User: One lysine stands out on this target, a RelE/ParE family toxin from a type II toxin-antitoxin system: it pairs with two acidic residues of the starting nanobody at once.

The target sequence is MFDVITHPDALLELKQLPDELRGRMFRLIERLRMDGNQLKMPHSKVIGGGLFELRIGDKNIARTLYAFEIDQRIYLLHAFVKKTQKTPTGTIEIARKRLKEMNK

The starting binder is EVQLQESGGGLVQAGGSLRLSCAASGSSFSLLDIGWYRQAPGKQREVVAVIYSNGNTFYVDSVKGRFTISRDNAKNTVYLQMNSLKPEDTAVYYCNVDTFRRGFYEEWGKGTLVTVSS

The predicted pose of the binder on its target:
Amino acid sequence: MFDVITHPDALLELKQLPDELRGRMFRLIERLRMDGNQLKMPHSKVIGGGLFELRIGDKNIARTLYAFEIDQRIYLLHAFVKKTQKTPTGTIEIARKRLKEMNK
Amino acid sequence: EVQLQESGGGLVQAGGSLRLSCAASGSSFSLLDIGWYRQAPGKQREVVAVIYSNGNTFYVDSVKGRFTISRDNAKNTVYLQMNSLKPEDTAVYYCNVDTFRRGFYEEWGKGTLVTVSS
Repeated sequence: MFDVITHPDALLELKQLPDELRGRMFRLIERLRMDGNQLKMPHSKVIGGGLFELRIGDKNIARTLYAFEIDQRIYLLHAFVKKTQKTPTGTIEIARKRLKEMNK
Repeated sequence: EVQLQESGGGLVQAGGSLRLSCAASGSSFSLLDIGWYRQAPGKQREVVAVIYSNGNTFYVDSVKGRFTISRDNAKNTVYLQMNSLKPEDTAVYYCNVDTFRRGFYEEWGKGTLVTVSS
């Protein structure tokens, strides 16, 4: 079981998800807490550079970018809603900035 | 359920120090992530610092190096040591439990006023 550590801005983003997506994302985060690095597609996608993406919805409507740390910790970094399969560069930049803020 | 009570606010000169306390009642204190937030008049509430159940900390950039968050699990208390205070630190300070668990849980204290005079 992993410790999940949520960046304060990511926590706000999760709270602001539409109700159905918020409930589904919560359940997926609980699964991530249990499974850790064993969580695979279609629920988790490798982004690269140490980042991963939780994905929900038939068209991957809601996503949460996260990273693993040593000692079985997971940082939740950025949650958002999108309609495409590609993770836009701007969201990756936000997640990397927040990861640096968590590691300081 | 958890109940939170802040204390330690007051009036202080710029450059001075205060220590805020957040006493928590209820079970499982050591499992909680606890944060300090502040709200200045006419502004939205903003995060100041968070201490996670595993001991990790987060600080907003404007307080880094000046403020230190800590926890004492034996006393069920979180502290915010505020040094080198500035007039822009004037706000009501709230402690909170805010976690994305069991469908979201949030509890706030009543707040404690900090006024920093020039």

Numbering sequentially along each chain, how do they meet?

Expert: That lysine is target K15, paired with binder D98 and E106 in CDR3. Binder F100 lies against target L14, R22, F26 and I29, while Y52 and F58 in CDR2 cover target I5, H7, P8 and M102. All structures and binding effects here are computed, not measured. Each mutant is built on and compared with the baseline, the best design so far.

User: Binder R101 only grazes target F26. Briefly, R101->P and binding?

Expert: It is predicted to improve, so this becomes the baseline. P101 packs against target I29, and binder F100 gains target L11, though binder F104 leaves target K15. A compact, rigid ring plausibly suits this hydrophobic patch better than a long, charged chain.

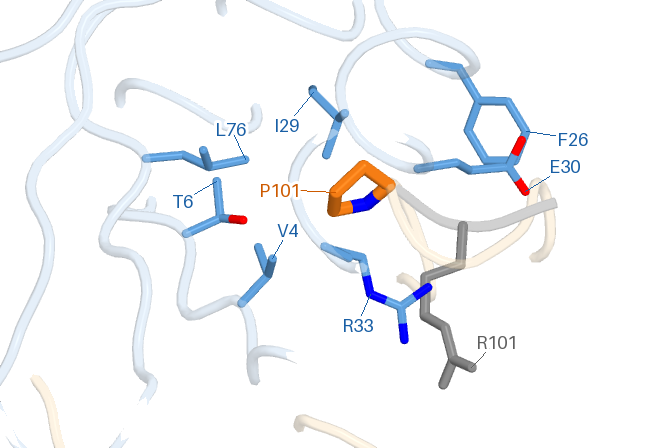
R101->P near target F26 and I29, with the old side chain gray, the new one orange and target residues blue. These views use one predicted model apiece and draw its polar contacts as dashes; the text goes by what most predictions agree on, which may be fewer bonds.

User: Binder F58 rests on target H7 and P8, R102 brushes target F26 and R33, and E106 pairs with target K15. Should I worry about F58->Y, R102->G and E106->D together?

Expert: Yes, binding is predicted to worsen sharply, and no reliable pose emerges. The shorter aspartate might struggle to reach the lysine, but no replacement can be singled out.

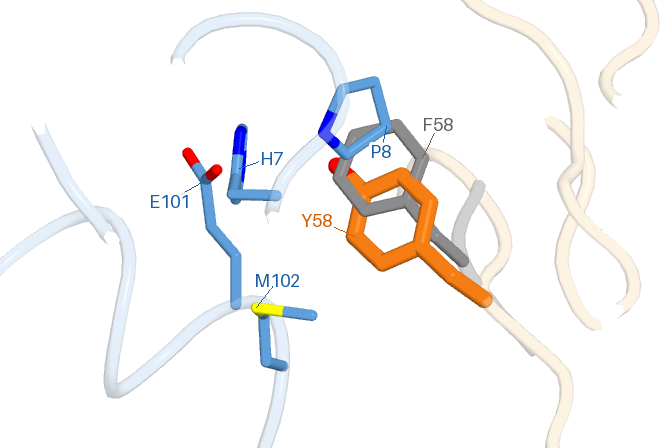
F58->Y near target H7, P8, E101 and M102.

User: Tighter or looser after R102->E alone, reversing the charge that brushes target F26 and R33?

Expert: Much looser, in the model. E102 finds no stable contact, the pose shifts, and both salt bridges to target K15 disappear. That rearrangement may matter more than the glutamate itself.

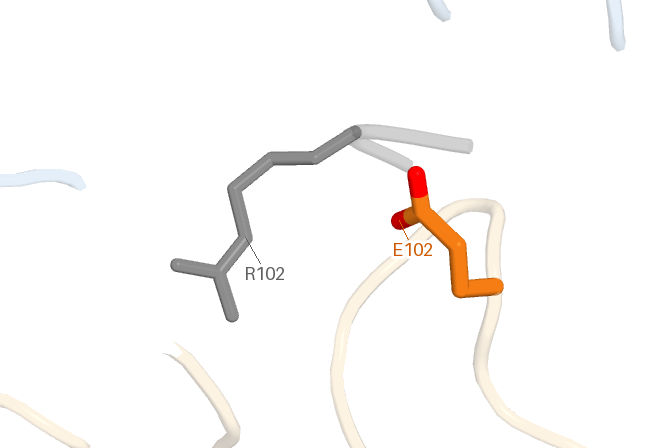
R102->E, with the old binder laid onto the new pose and no target residue close enough to draw.

User: Binder G103 hardly reaches target F26. Does G103->L leave affinity intact?

Expert: No, predicted affinity drops. L103 makes no lasting contact, so its bulk buys nothing, but the contacts don't explain the loss.

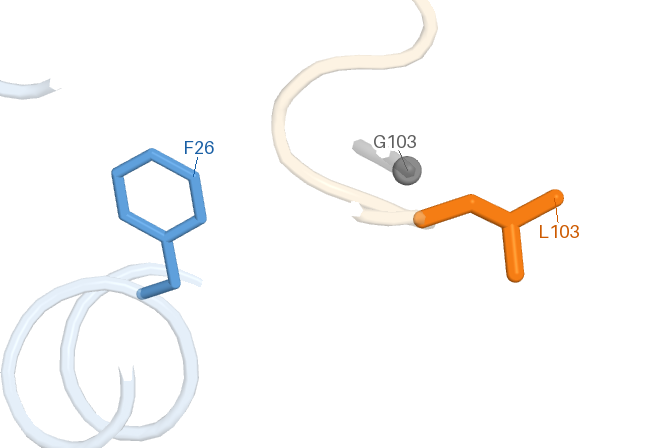
G103->L near target F26.

User: Binder Y52 lies on target I5 and M102 and hydrogen-bonds to the backbone of target T6, while G103 skims target F26. Can Y52->T with G103->F out-bind the baseline?

Expert: No, it is predicted to fall far short, with no dependable pose. Threonine probably lacks tyrosine's reach, though the added phenylalanine could also contribute.

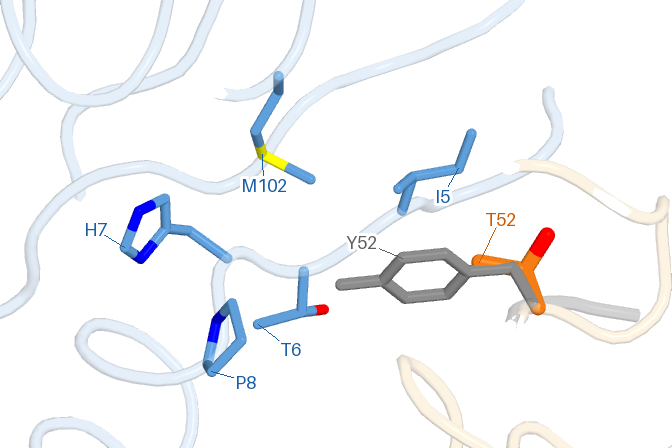
Y52->T near target I5, T6 and M102, with the mutant laid onto the earlier pose.

User: Binder R102 still just brushes target F26 and R33. Is binding diminished by R102->P?

Expert: No, the model has it enhanced, and the proline is carried forward. The pose shifts, and P102 packs against target T6, L14 and I29. Binder D61 trades an unfavorable neighbor, target E101, for a salt bridge with target K104, while binder D98 loses its bridge to target K15. Consecutive prolines may stiffen the loop in a useful shape.

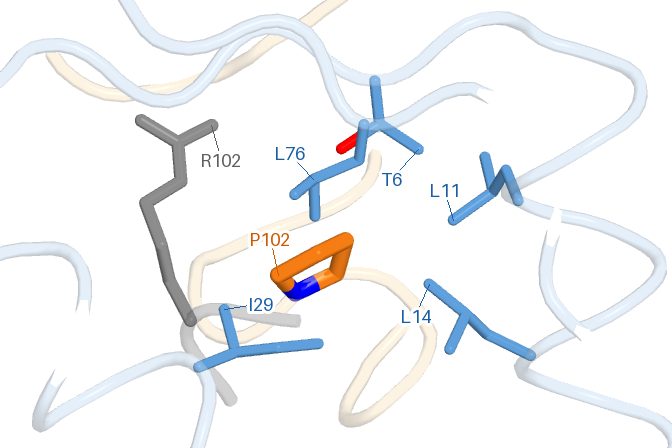
R102->P near target T6, L14 and I29, with the old binder laid onto the new pose.

User: Binder G103 now skims target L11, K15 and F26. What does G103->L do here?

Expert: It impairs predicted binding. Leucine again finds no steady partner, and the pose shifts, moving binder F100 from target V4, E30 and R33 to L11, L14 and F26. The effect is probably indirect, through loop shape.

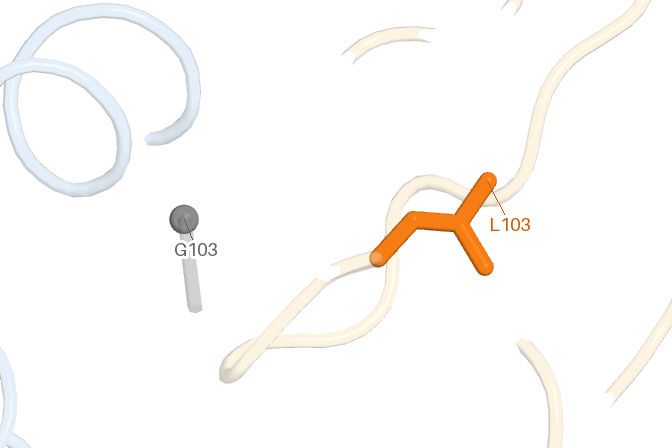
G103->L, with the old binder laid onto the new pose and no target residue within drawing range.

User: Binder N56 touches target I5 and hydrogen-bonds to target R73. F58 covers target H7, P8, E101 and M102, and G103 skims target L11, K15 and F26. Might N56->M, F58->L and G103->K wreck binding?

Expert: Yes, a large loss is predicted. In a shifted pose, M56 makes only glancing contacts, L58 keeps just target P8 and M102, and K103 holds nothing. Binder D61 also loses its salt bridge. Thinner CDR2 packing is a plausible cause, though the effects can't be separated.

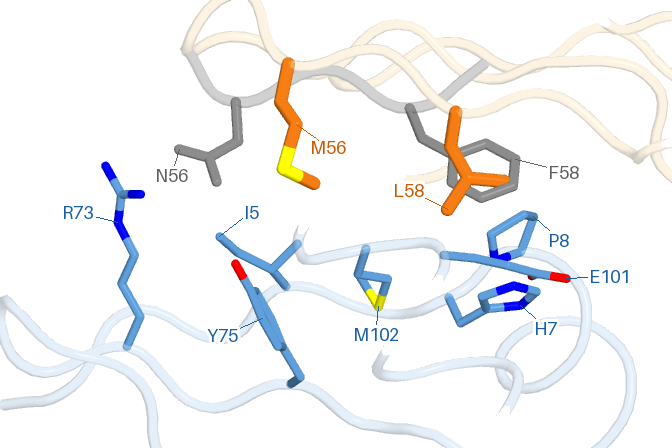
F58->L and N56->M near target I5, H7, P8, R73 and M102.

User: Binder D98 sits against target L11. Tighter or looser after D98->H?

Expert: Neither, really, by the prediction, so the baseline stays. H98 touches the same leucine, suggesting that charge is dispensable here now that the bridge to target K15 is gone.

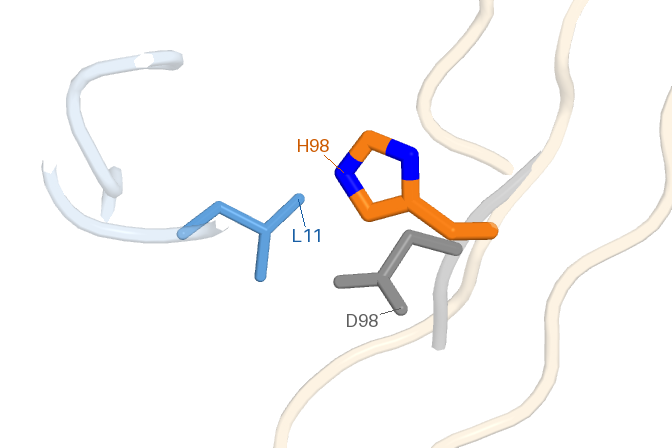
D98->H beside target L11.

User: Binder P102 nestles against target T6, L14 and I29. Does affinity survive P102->W intact?

Expert: No, computed affinity falls. W102 lies on target V4, I29, E30 and R33, while binder F100 loses the first three. The large ring seems to displace its neighbor, and a restored bridge from binder D98 to target K15 doesn't compensate.

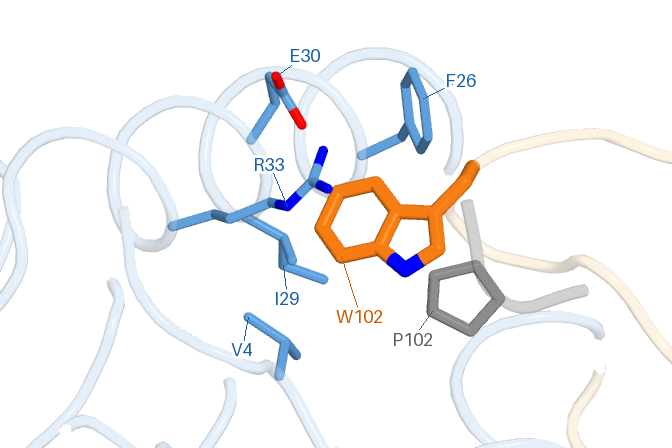
P102->W near target V4, I29, E30 and R33, with the old binder laid onto the new pose.

User: Binder V50 grazes target P8, G103 skims target L11, K15 and F26, and F104 packs against that F26. Can V50->L, G103->E and F104->Y beat the baseline?

Expert: No, the mutant is predicted to be far weaker and has no convincing pose. All three replacements add bulk, so crowding is possible, but there are no reliable contacts to check.

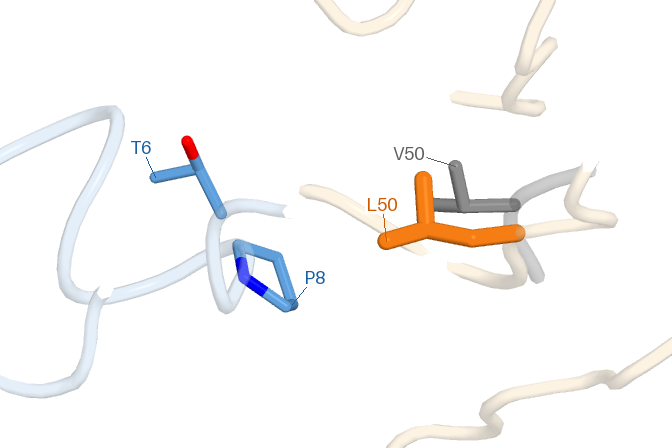
V50->L near target T6 and P8.

User: Binder N56 contacts target I5 and R73, D98 touches target L11, and G103 still skims target L11, K15 and F26. Do N56->I, D98->Y and G103->L diminish binding?

Expert: No, predicted binding is enhanced, and all three enter the baseline. I56 packs against target I5 and R73 without the hydrogen bond, Y98 rests on target L11, and L103 still has no steady partner. Binder F100 gains target F26, and binder P101 gains target V4 and I29. More hydrophobic packing may help, but no single replacement earns the credit, and G103->L alone was unfavorable.

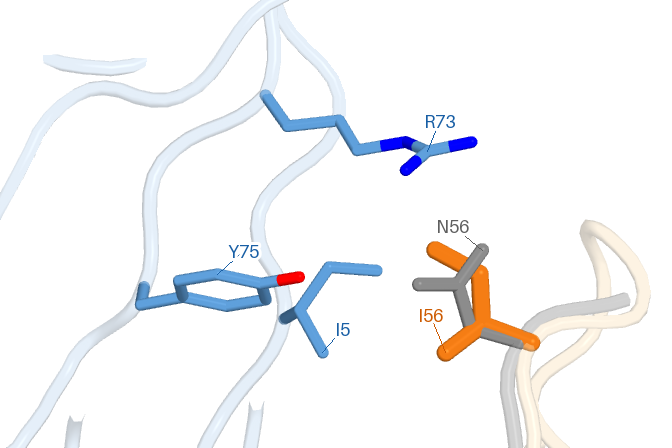
N56->I near target I5, R73 and Y75.

User: Binder S53 has no stable target contact. Briefly, S53->N and binding?

Expert: Essentially no predicted effect, so serine stays. N53 doesn't engage the target either, which probably explains the tie.

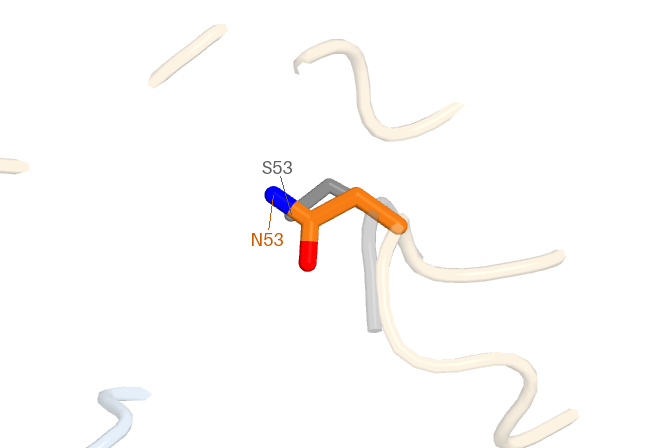
S53->N, with no target residue close enough to draw.

User: Binder V50 grazes target P8, Y52 holds target I5, T6 and M102, and P101 meets target V4, I29 and R33. Should V50->W, Y52->M and P101->Y worry me?

Expert: Yes, predicted binding collapses, leaving no trustworthy pose. Methionine cannot offer tyrosine's hydroxyl, and two large rings may crowd the interface, but the cause remains unresolved.

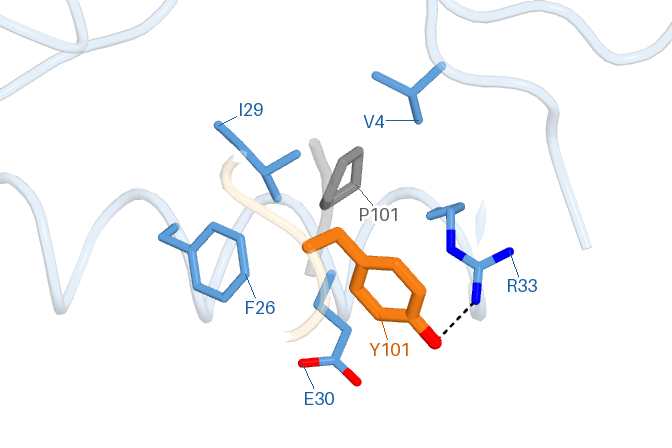
P101->Y near target V4, I29, E30 and R33.

User: Binder I56 leans on target I5 and R73. Tighter or looser with I56->T?

Expert: About the same in the model, and isoleucine stays. T56 merely brushes target R73, so close packing here seems to count for little.

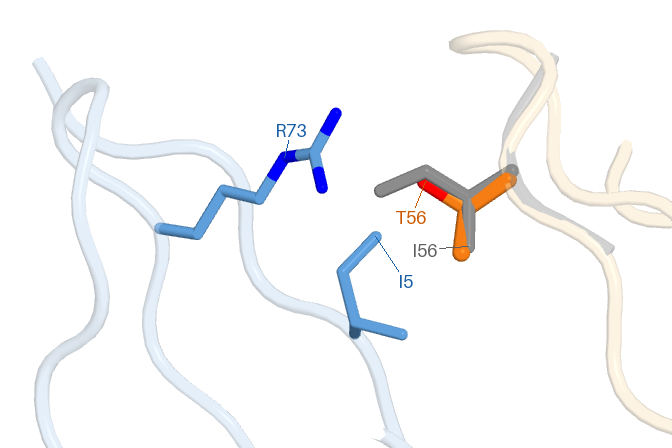
I56->T near target I5 and R73.

User: Binder Y52 covers target I5, T6 and M102, with its hydrogen bond to the T6 backbone, and Y98 touches target L11. Do Y52->H and Y98->N leave affinity intact?

Expert: No, it is expected to drop. H52 keeps only target I5 and loses the hydrogen bond, whereas N98 still touches target L11. That points toward position 52, without isolating it.

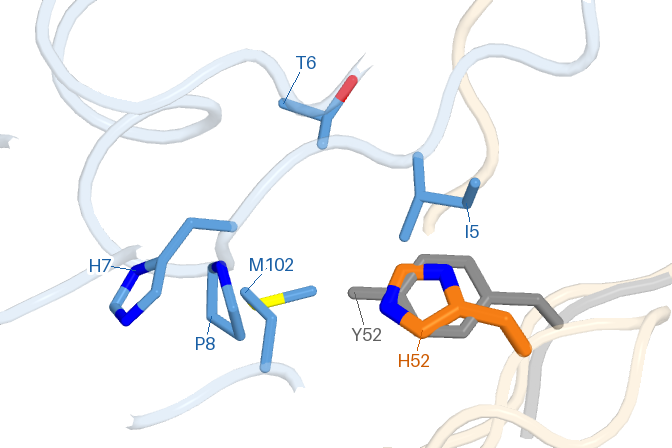
Y52->H near target I5, T6 and M102.

User: Binder E106 forms a salt bridge with target K15. Can E106->I out-bind the baseline?

Expert: No, it falls far short in the prediction. I106 still touches the lysine but cannot pair with its charge. With only one replacement made, this is good evidence that the salt bridge matters.

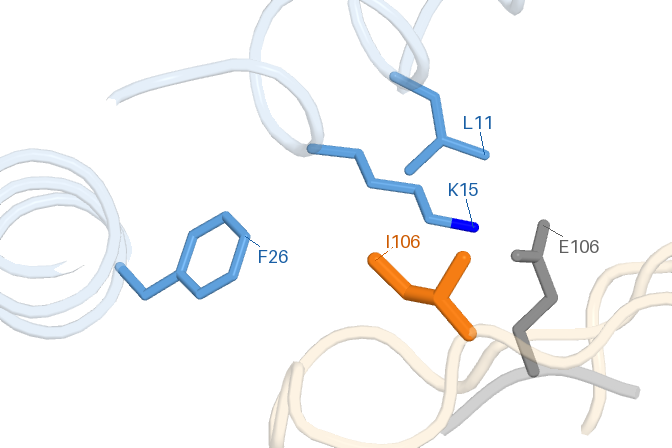
E106->I near target L11, K15 and F26.

User: Binder S28 in CDR1 has no steady target contact, and P102 now rests on target E30. Is binding diminished by S28->I with P102->E?

Expert: No, it is predicted to strengthen, and both are kept. I28 stays uninvolved. E102 packs against target E30 and makes a backbone hydrogen bond to it, and binder P101 gains E30 too. Position 102 is the likelier contributor, though it isn't isolated. Glutamate fared badly there on an earlier baseline, so the surrounding loop seems to matter.

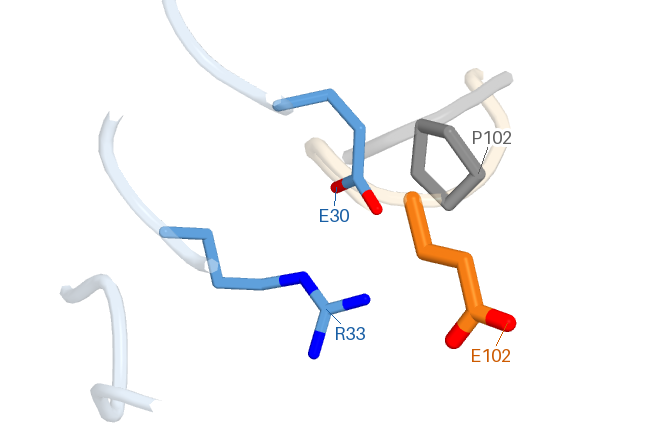
P102->E near target E30 and R33.

User: Which design is best overall?

Expert: That last mutant, predicted to bind far better than the start, with a confidently modelled interface. Its net replacements are S28->I, N56->I, D98->Y, R101->P, R102->E and G103->L.

Its sequence is EVQLQESGGGLVQAGGSLRLSCAASGSIFSLLDIGWYRQAPGKQREVVAVIYSNGITFYVDSVKGRFTISRDNAKNTVYLQMNSLKPEDTAVYYCNVYTFPELFYEEWGKGTLVTVSS

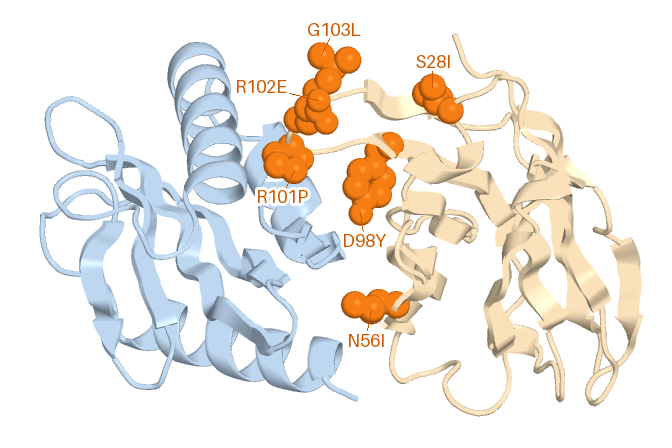
The final complex, with the target pale blue, the binder pale orange and side chains that differ from the start as orange spheres.

User: So what does this target want from a binder?

Expert: The predictions favor an acidic residue at binder 106 to pair with target K15, and hydrophobic cover for the nearby helices. Binder F100 covers target L11, L14, F26 and I29, F104 meets target K15 and F26, and a compact proline at 101 sits against target V4, I29, E30 and R33.

In CDR2 they favor tyrosine at 52, reaching target I5, M102 and the T6 backbone, with F58 over target H7, P8 and M102. Every mutant altering either aromatic fares worse, although each also carries other replacements.

Binder positions 53, 56 and 98 tolerate some variety, while 102 and 103 depend on context. The things to avoid are losing the charge at 106, putting tryptophan at 102 and, less certainly, shrinking the CDR2 aromatics or enlarging V50.